# Fitting a minibinder to an alpha/beta hydrolase

The site on this target, an alpha/beta hydrolase from Enterobacterales, poses a mixed chemical problem. Built largely from loops, it sets greasy side chains beside a lysine, a histidine and serines. A binder must cover the nonpolar surface while finding partners for the polar groups it shields from water.

Target sequence: MKVIAIPGKVPATKTWIREVVDAAQIPSLDLYVHSFTAWQHPEADFNLVAELPHMPKANCDVVVAKSIGTLASLKSPNLEANHVIFIGVALSLYSESDKQHLQEMAASKPMLVIQQTADPFGAFAELQELLGQHATCVEVAGNDHLYNDFDELGRIIHGWLA

Starting binder, 66 residues: MSKEKIQQAKNVFAKFAGIMFMGGNEELHVKLVREQLKKEGFSDEEIDYIIENKFDEFIEEVSNEI

Structure prediction before any mutation:
């Protein structure tokens, strides 16, 4: 199974997302974890628009994305996944057009959204209202945007991919 | 102010992340934060403290959490 993982803004999320994918116990895993070009220049401001041309141009079985990585994935038409897993959707970064695009993606392919009850960038209820007609929305406890229960995340992802 | 109330104030910044990180002006950002903190039950003294002492700190922290 070919998996492409798109982390959040900071390099620590690369380690974090690898741990999440490993916890899912995916058979015959072929994992690529993206690194944002901004990580080579930590003194410069992160610029999503500048990152978009450097996103993977590939087909994969699954894309897994976190936070701003969900928006980066959404804005990357040459990253084509059969299944989409978004963790901690940073909905407050989304324009109304981005939200409409996210709804269209959810309607066109299998999507899992894992969201904390009180995620400060977008509460679970907001994701459920936006996407629950088409995506599988799974609520997890939390209010800090960290998502550090790897066993719970792994079970949810494994069960959904099964 | 309690740790819980400080975290609640910081979460207001996360709510407006798209506006604050995608451009605009500081006067608009301060206005939005003041209005939302007032809706959430912060006193004028608490709001002034957040704006004067925490504004830049919370922007930086929130921007590194996405």
């Amino acid at each position: 199974m070919k998996v492409i993982a798109i982390p959040g803004k900071v390099p620590a999320t690369k380690t974090w997302i690898r741990e999440v994918v490993d916890a899912a116990q995916i058979p015959s895993l072929d994992l690529y974890v993206h690194s944002f070009t901004a990580w080579q220049h930590p003194e410069a401001d992160f610029n999503l628009v500048a990152e978009l041309p450097h996103m993977p141009k590939a087909n994969c079985d699954v894309v897994v994305a976190k936070s701003i990585g969900t928006l980066a994935s959404l804005k990357s038409p040459n990253l084509e996944a059969n299944h989409v897993i978004f963790i901690g959707v940073a909905l407050s970064l989304y324009s109304e057009s981005d939200k409409q695009h996210l709804q269209e993606m959810a309607a066109s392919k299998p999507m899992l959204v894992i969201q904390q009850t009180a995620d400060p960038f977008g509460a679970f209820a907001e994701l459920q209202e936006l996407l629950g007609q088409h995506a599988t929305c799974v609520e997890v406890a939390g209010n800090d945007h960290l998502y550090n229960d790897f066993d719970e995340l792994g079970r949810i992802i494994h069960g959904w991919l099964a | 102010m309690s740790k819980e109330k400080i975290q609640q104030a910081k979460n207001v910044f996360a709510k407006f992340a798209g506006i604050m990180f995608m451009g605009g002006n500081e006067e608009l950002h301060v206005k939005l934060v003041r209005e939302q903190l007032k809706k959430e039950g912060f006193s004028d003294e608490e709001i002034d403290y957040i704006i004067e002492n925490k504004f830049d700190e919370f922007i930086e922290e929130v921007s590194n959490e996405i």

All structures and outcomes here are computed predictions, with no binding measurements behind them. Each mutant is made from, and compared with, the incumbent, meaning the best design so far. Residues belong to the binder unless marked as the target's.

## I66->Y

Problem: What happens when the C-terminal isoleucine becomes tyrosine?

Solution: I66->Y is predicted to be strongly deleterious. I66 nestles against target K9, I68, L93 and F121, with backbone hydrogen bonds to target K9, S67 and I68. The mutant cannot be placed reliably, perhaps because the ring is too large for this space.

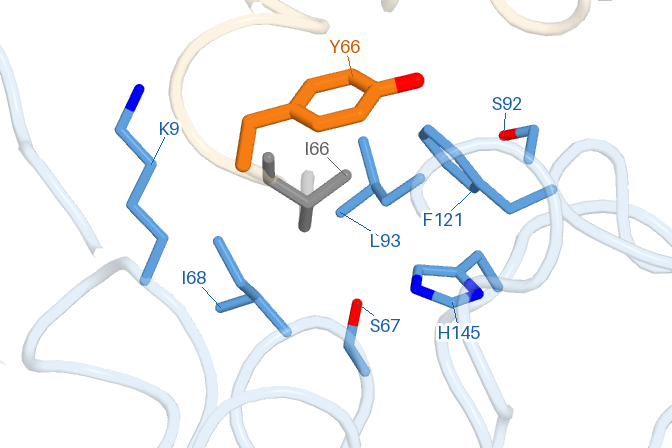
I66->Y overlaid on the earlier pose, with the old side chain gray, the new one orange, and target residues, including K9, I68, L93 and F121, blue. The close-ups each come from a single predicted structure, whose polar contacts are dashed; the text counts only contacts that most of the models share.

## N64->D

Problem: How does a negative charge near the end of helix 3 fare?

Solution: N64->D is predicted to be neutral and is not kept. N64 only grazes target K9 and V10, whereas D64 forms a salt bridge with the lysine and rests against the valine. The cost of taking water from the charges may cancel the gain.

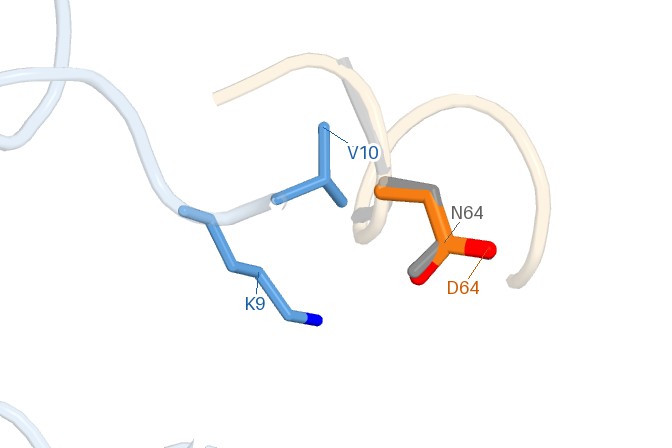
N64->D beside target K9 and V10.

## N25->D

Problem: What does the same replacement do in a binder loop?

Solution: N25->D ranks far better, and this mutant becomes the incumbent. Neither residue keeps in contact with the target, so direct interactions do not explain the gain.

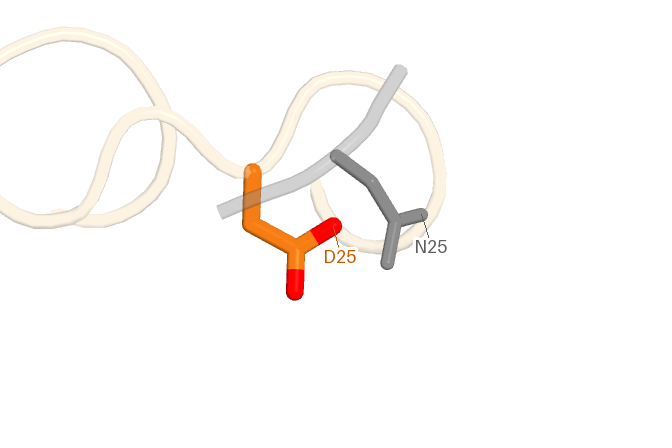
N25->D, with the old binder overlaid on the new pose.

## A14->F + D56->P + S63->N

Problem: What follows from a ring in helix 1, with proline and asparagine in helix 3?

Solution: A14->F + D56->P + S63->N is predicted to be very harmful. F14 retains alanine's contacts with target S92, P120 and F121, but N11 parts from target P120 and A17 from target F121. N63 still hydrogen-bonds to target K9, though the backbone bond is lost. P56, off the interface, may distort its helix. The blame cannot be divided among them.

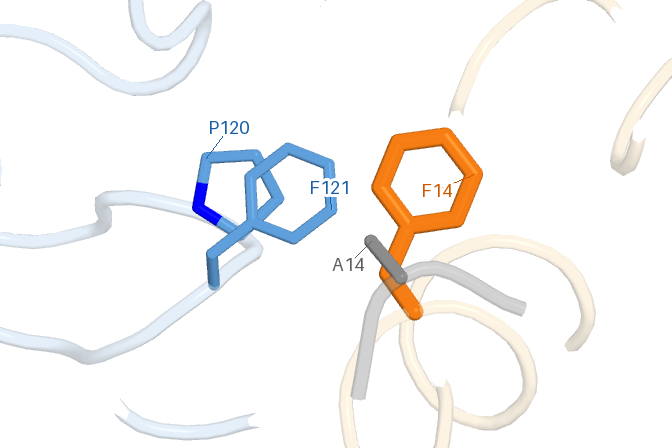
A14->F beside target P120 and F121.

## N11->R + A14->F + A17->S

Problem: How does the contact face of helix 1 respond to remodelling?

Solution: N11->R + A14->F + A17->S ranks far worse. In the incumbent, N11 lies against target P120, A17 against target F121, and A14 against both. The mutant has no dependable placement; added bulk, added polarity or both could be responsible.

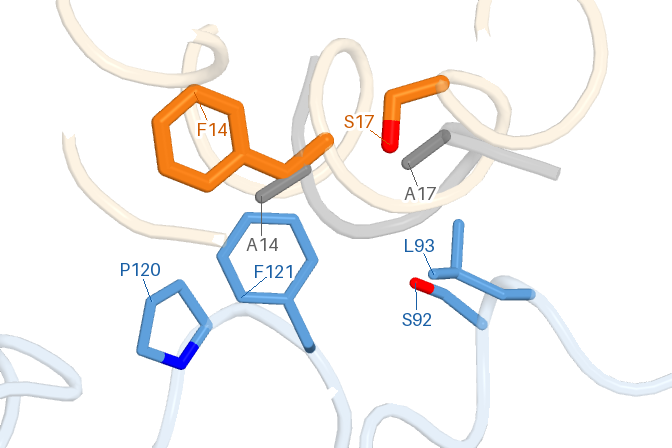
A14->F + A17->S near target S92, L93, P120 and F121.

## F58->L

Problem: Does it matter if a ring in helix 3 gives way to leucine?

Solution: F58->L is predicted to be highly deleterious. Neither side chain steadily touches the target, yet M22 loses its packing against target L93. The phenylalanine may support the binder's own fold, and through it the interface.

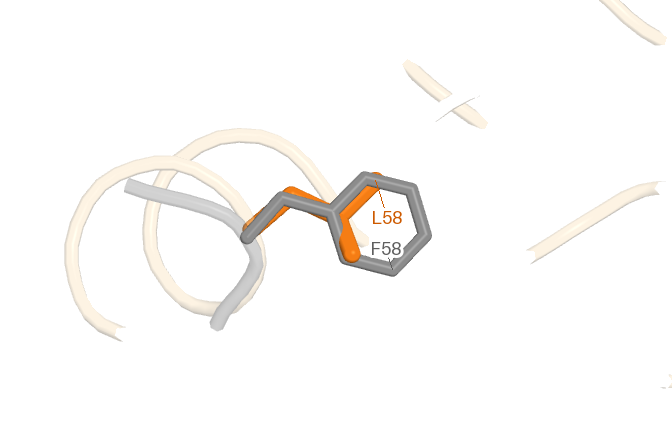
F58->L in close-up.

## S63->A

Problem: What is the effect of removing this hydroxyl from helix 3?

Solution: S63->A ranks much worse. Serine holds target K9 through both backbone and side-chain hydrogen bonds, and alanine keeps only the backbone bond. The hydroxyl therefore seems to matter more than alanine's greater liking for helices.

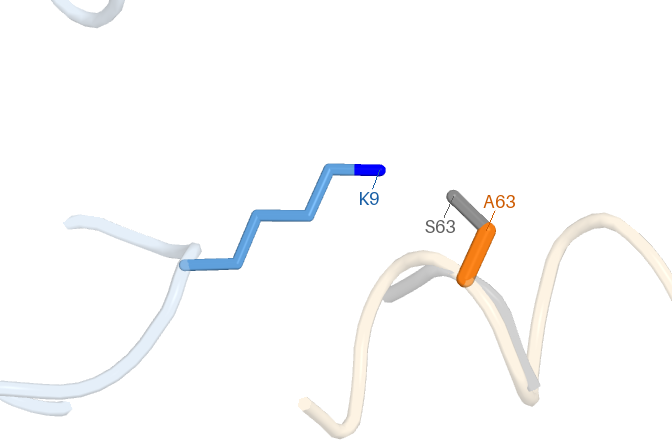
S63->A beside target K9.

## G23->Q

Problem: What happens when this glycine in helix 1 gains a polar side chain?

Solution: G23->Q is predicted to be beneficial and joins N25->D in the incumbent. Position 23 has no lasting target contact before or after. Glutamine may steady the helix by replacing a very flexible residue.

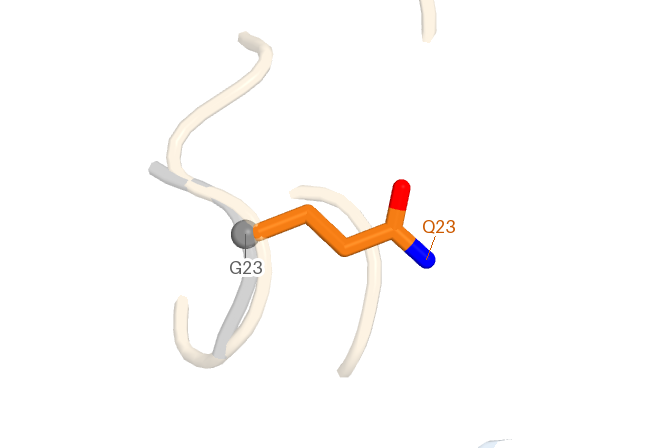
G23->Q in close-up.

## E57->Q

Problem: How does removing a negative charge from helix 3 play out?

Solution: E57->Q is predicted to be harmless but no help, so the incumbent stands. Neither the acid nor the amide engages the target, consistent with a tolerant position.

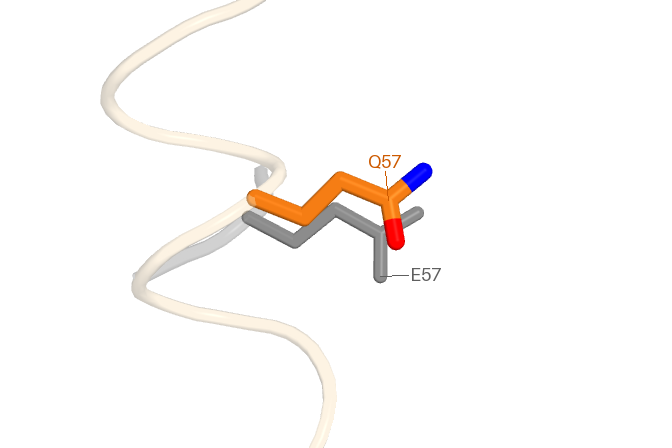
E57->Q in close-up.

## K15->Q

Problem: What about removing a positive charge from helix 1?

Solution: K15->Q ranks worse. Both residues merely brush target S92 and P120, so the contacts leave the decline unexplained.

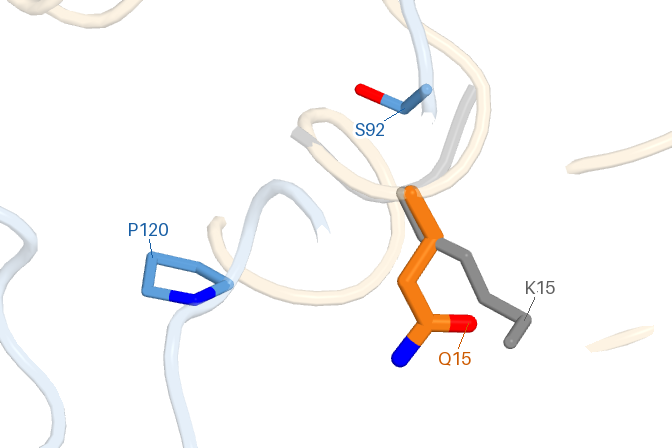
K15->Q near target S92 and P120.

## A14->D + F16->L + E65->I

Problem: What if helix 1 gains an acid and loses a ring, while helix 3 loses an acid?

Solution: A14->D + F16->L + E65->I is predicted to be severely deleterious. Beforehand, A14 sits against target P120 and F121, F16 skims target S92, and E65 leans on target F121 with a backbone hydrogen bond to target H145. Afterwards, no convincing complex emerges. A charge at position 14 facing nonpolar rings is a plausible cause, but it is not tested alone.

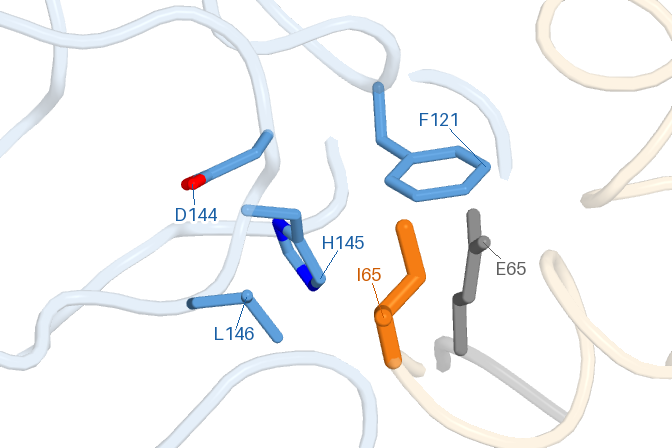
E65->I among target F121, D144, H145 and L146.

## N11->Y + A17->L + I66->F

Problem: How do larger side chains in helix 1 and at the C-terminus fare?

Solution: N11->Y + A17->L + I66->F ranks far worse. N11 and A17 originally meet target P120 and F121 respectively, and I66 tucks in by target K9 and L93. The mutant's position on the target is uncertain. This echoes I66->Y, although the other replacements may contribute.

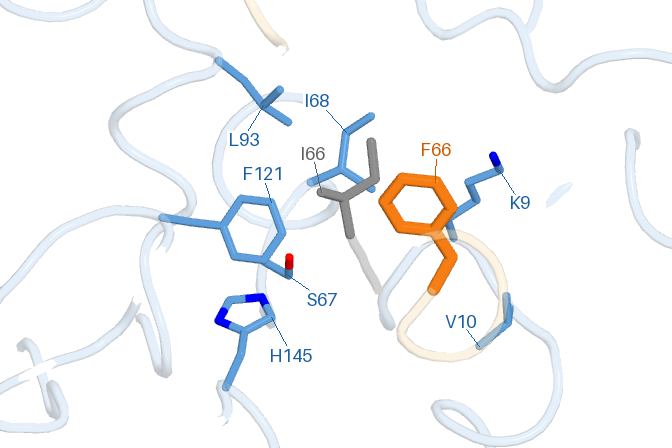
I66->F overlaid on the earlier pose, near target K9, I68, L93 and F121.

## M20->Y + H29->F + E57->Q

Problem: What comes of a replacement in each helix?

Solution: M20->Y + H29->F + E57->Q is predicted to be helpful, and all three enter the incumbent. None of these positions has a steady target contact in either design. Since E57->Q was neutral earlier, one or both new aromatics may help the binder's own packing, but neither is isolated.

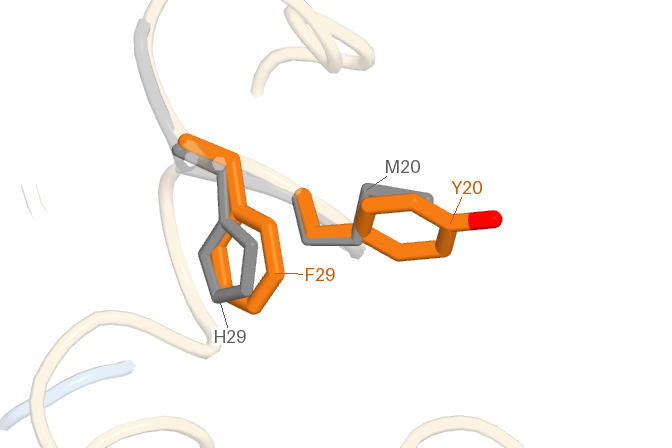
M20->Y + H29->F in close-up.

## A14->W

Problem: What does tryptophan do on the contact face of helix 1?

Solution: A14->W is predicted to be very harmful. Like alanine, W14 touches target P120 and F121 and makes a backbone hydrogen bond to target S92, but N11 loses contact with target P120. That loss also appears in a mutant containing F14, suggesting that bulk here wedges the helix away.

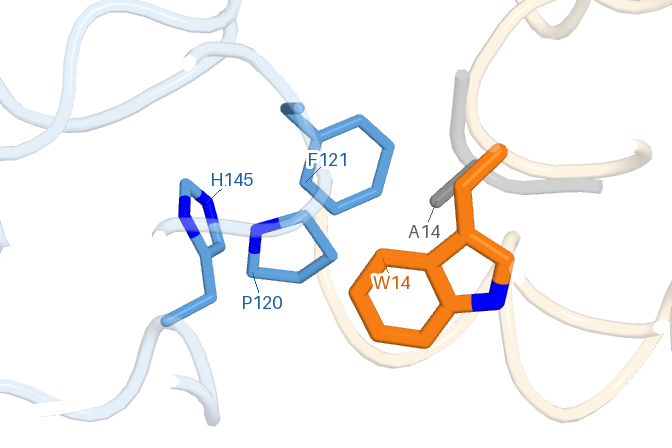
A14->W beside target P120, F121 and H145.

## Q23->P + E60->K + S63->D

Problem: How does proline in helix 1 combine with altered charges in helix 3?

Solution: Q23->P + E60->K + S63->D ranks worse. D63 trades serine's hydrogen bonds to target K9 for a salt bridge, and M22 gains contact with target L71. Positions 23 and 60 stay off the interface. Lost hydrogen bonds or strain from proline may outweigh the new contacts, but the effects cannot be separated.

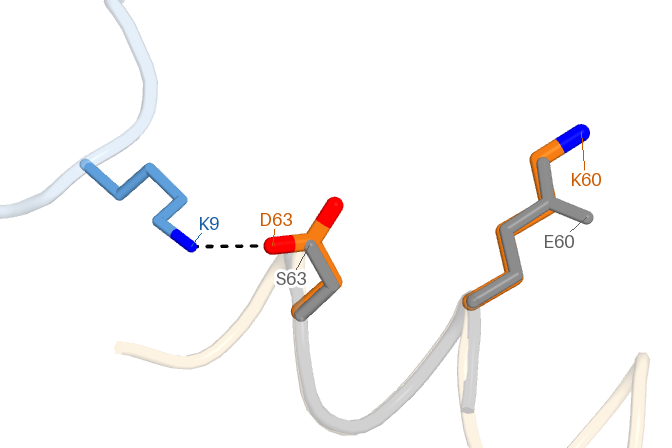
S63->D + E60->K, shown with target K9.

## I66->G

Problem: What if the C-terminal residue has no side chain?

Solution: I66->G is predicted to be strongly deleterious. The isoleucine fills space among target K9, L93 and F121, and without it the binder finds no reliable position. Glycine could in principle make the same backbone bonds, so the side chain probably helps hold them in place.

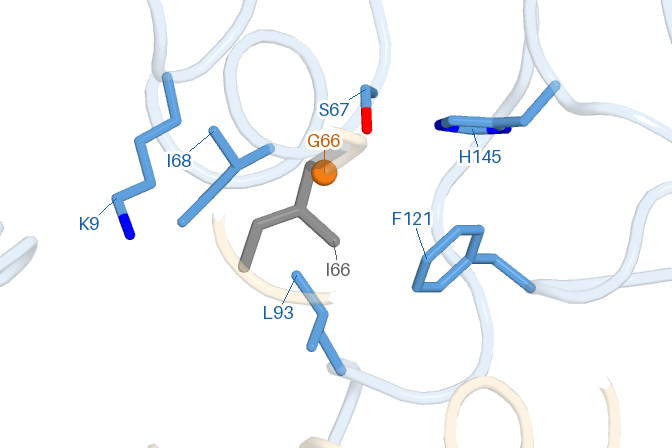
I66->G overlaid on the earlier pose, near target K9, I68, L93 and F121.

## G18->A

Problem: What does an added methyl group do where helix 1 meets target S92?

Solution: G18->A ranks far worse. The hydrogen bond between its backbone and that of target S92 survives, and alanine adds contact with target L93. The contacts show no obvious penalty, though the methyl may crowd a very close approach.

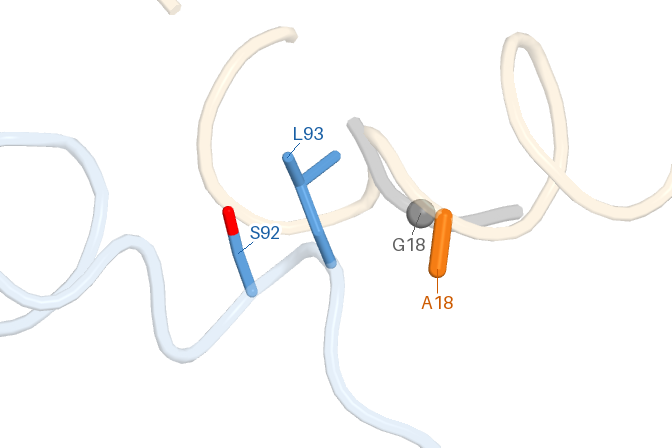
G18->A beside target S92 and L93.

## The resulting design

The best design overall carries M20->Y + G23->Q + N25->D + H29->F + E57->Q. It ranks far better than the start, and its interface is predicted with confidence.

Final sequence: MSKEKIQQAKNVFAKFAGIYFMQGDEELFVKLVREQLKKEGFSDEEIDYIIENKFDQFIEEVSNEI

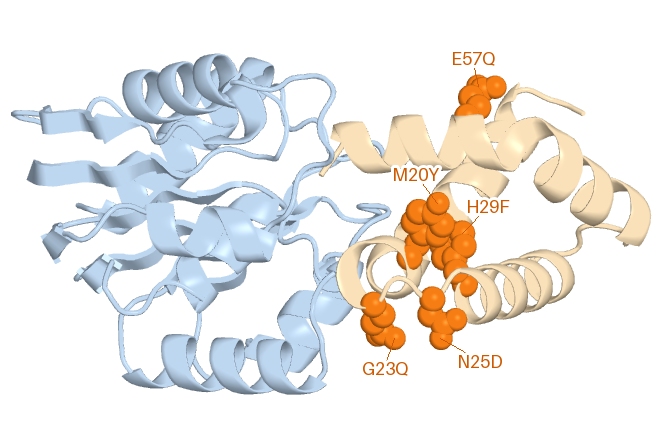
The whole final complex, with the target pale blue, the binder pale orange, and side chains that differ from the start as orange spheres.

## What this target wants

At the binder's C-terminus, the predictions favor a medium-sized aliphatic side chain: I66 fits among target K9, L93 and F121, with backbone bonds to target K9, S67 and I68. Nearby, they favor the small hydroxyl of S63 for target K9. V62 and E65 also cover target F121, though neither is tested alone.

Along helix 1, they favor small residues: alanine at 14 against target P120 and F121, and glycine at 18 beside target S92. N11, A17 and M22 complete this face.

The predicted gains all come from positions without steady target contact, most clearly aspartate at 25 and glutamine at 23, while K15 and F58 are best retained. Extra contacts alone do not ensure a better rank. The predictions favor preserving the existing interface and avoiding rings or glycine at 66, bulk at 14, even a methyl at 18, and loss of the hydroxyl at 63.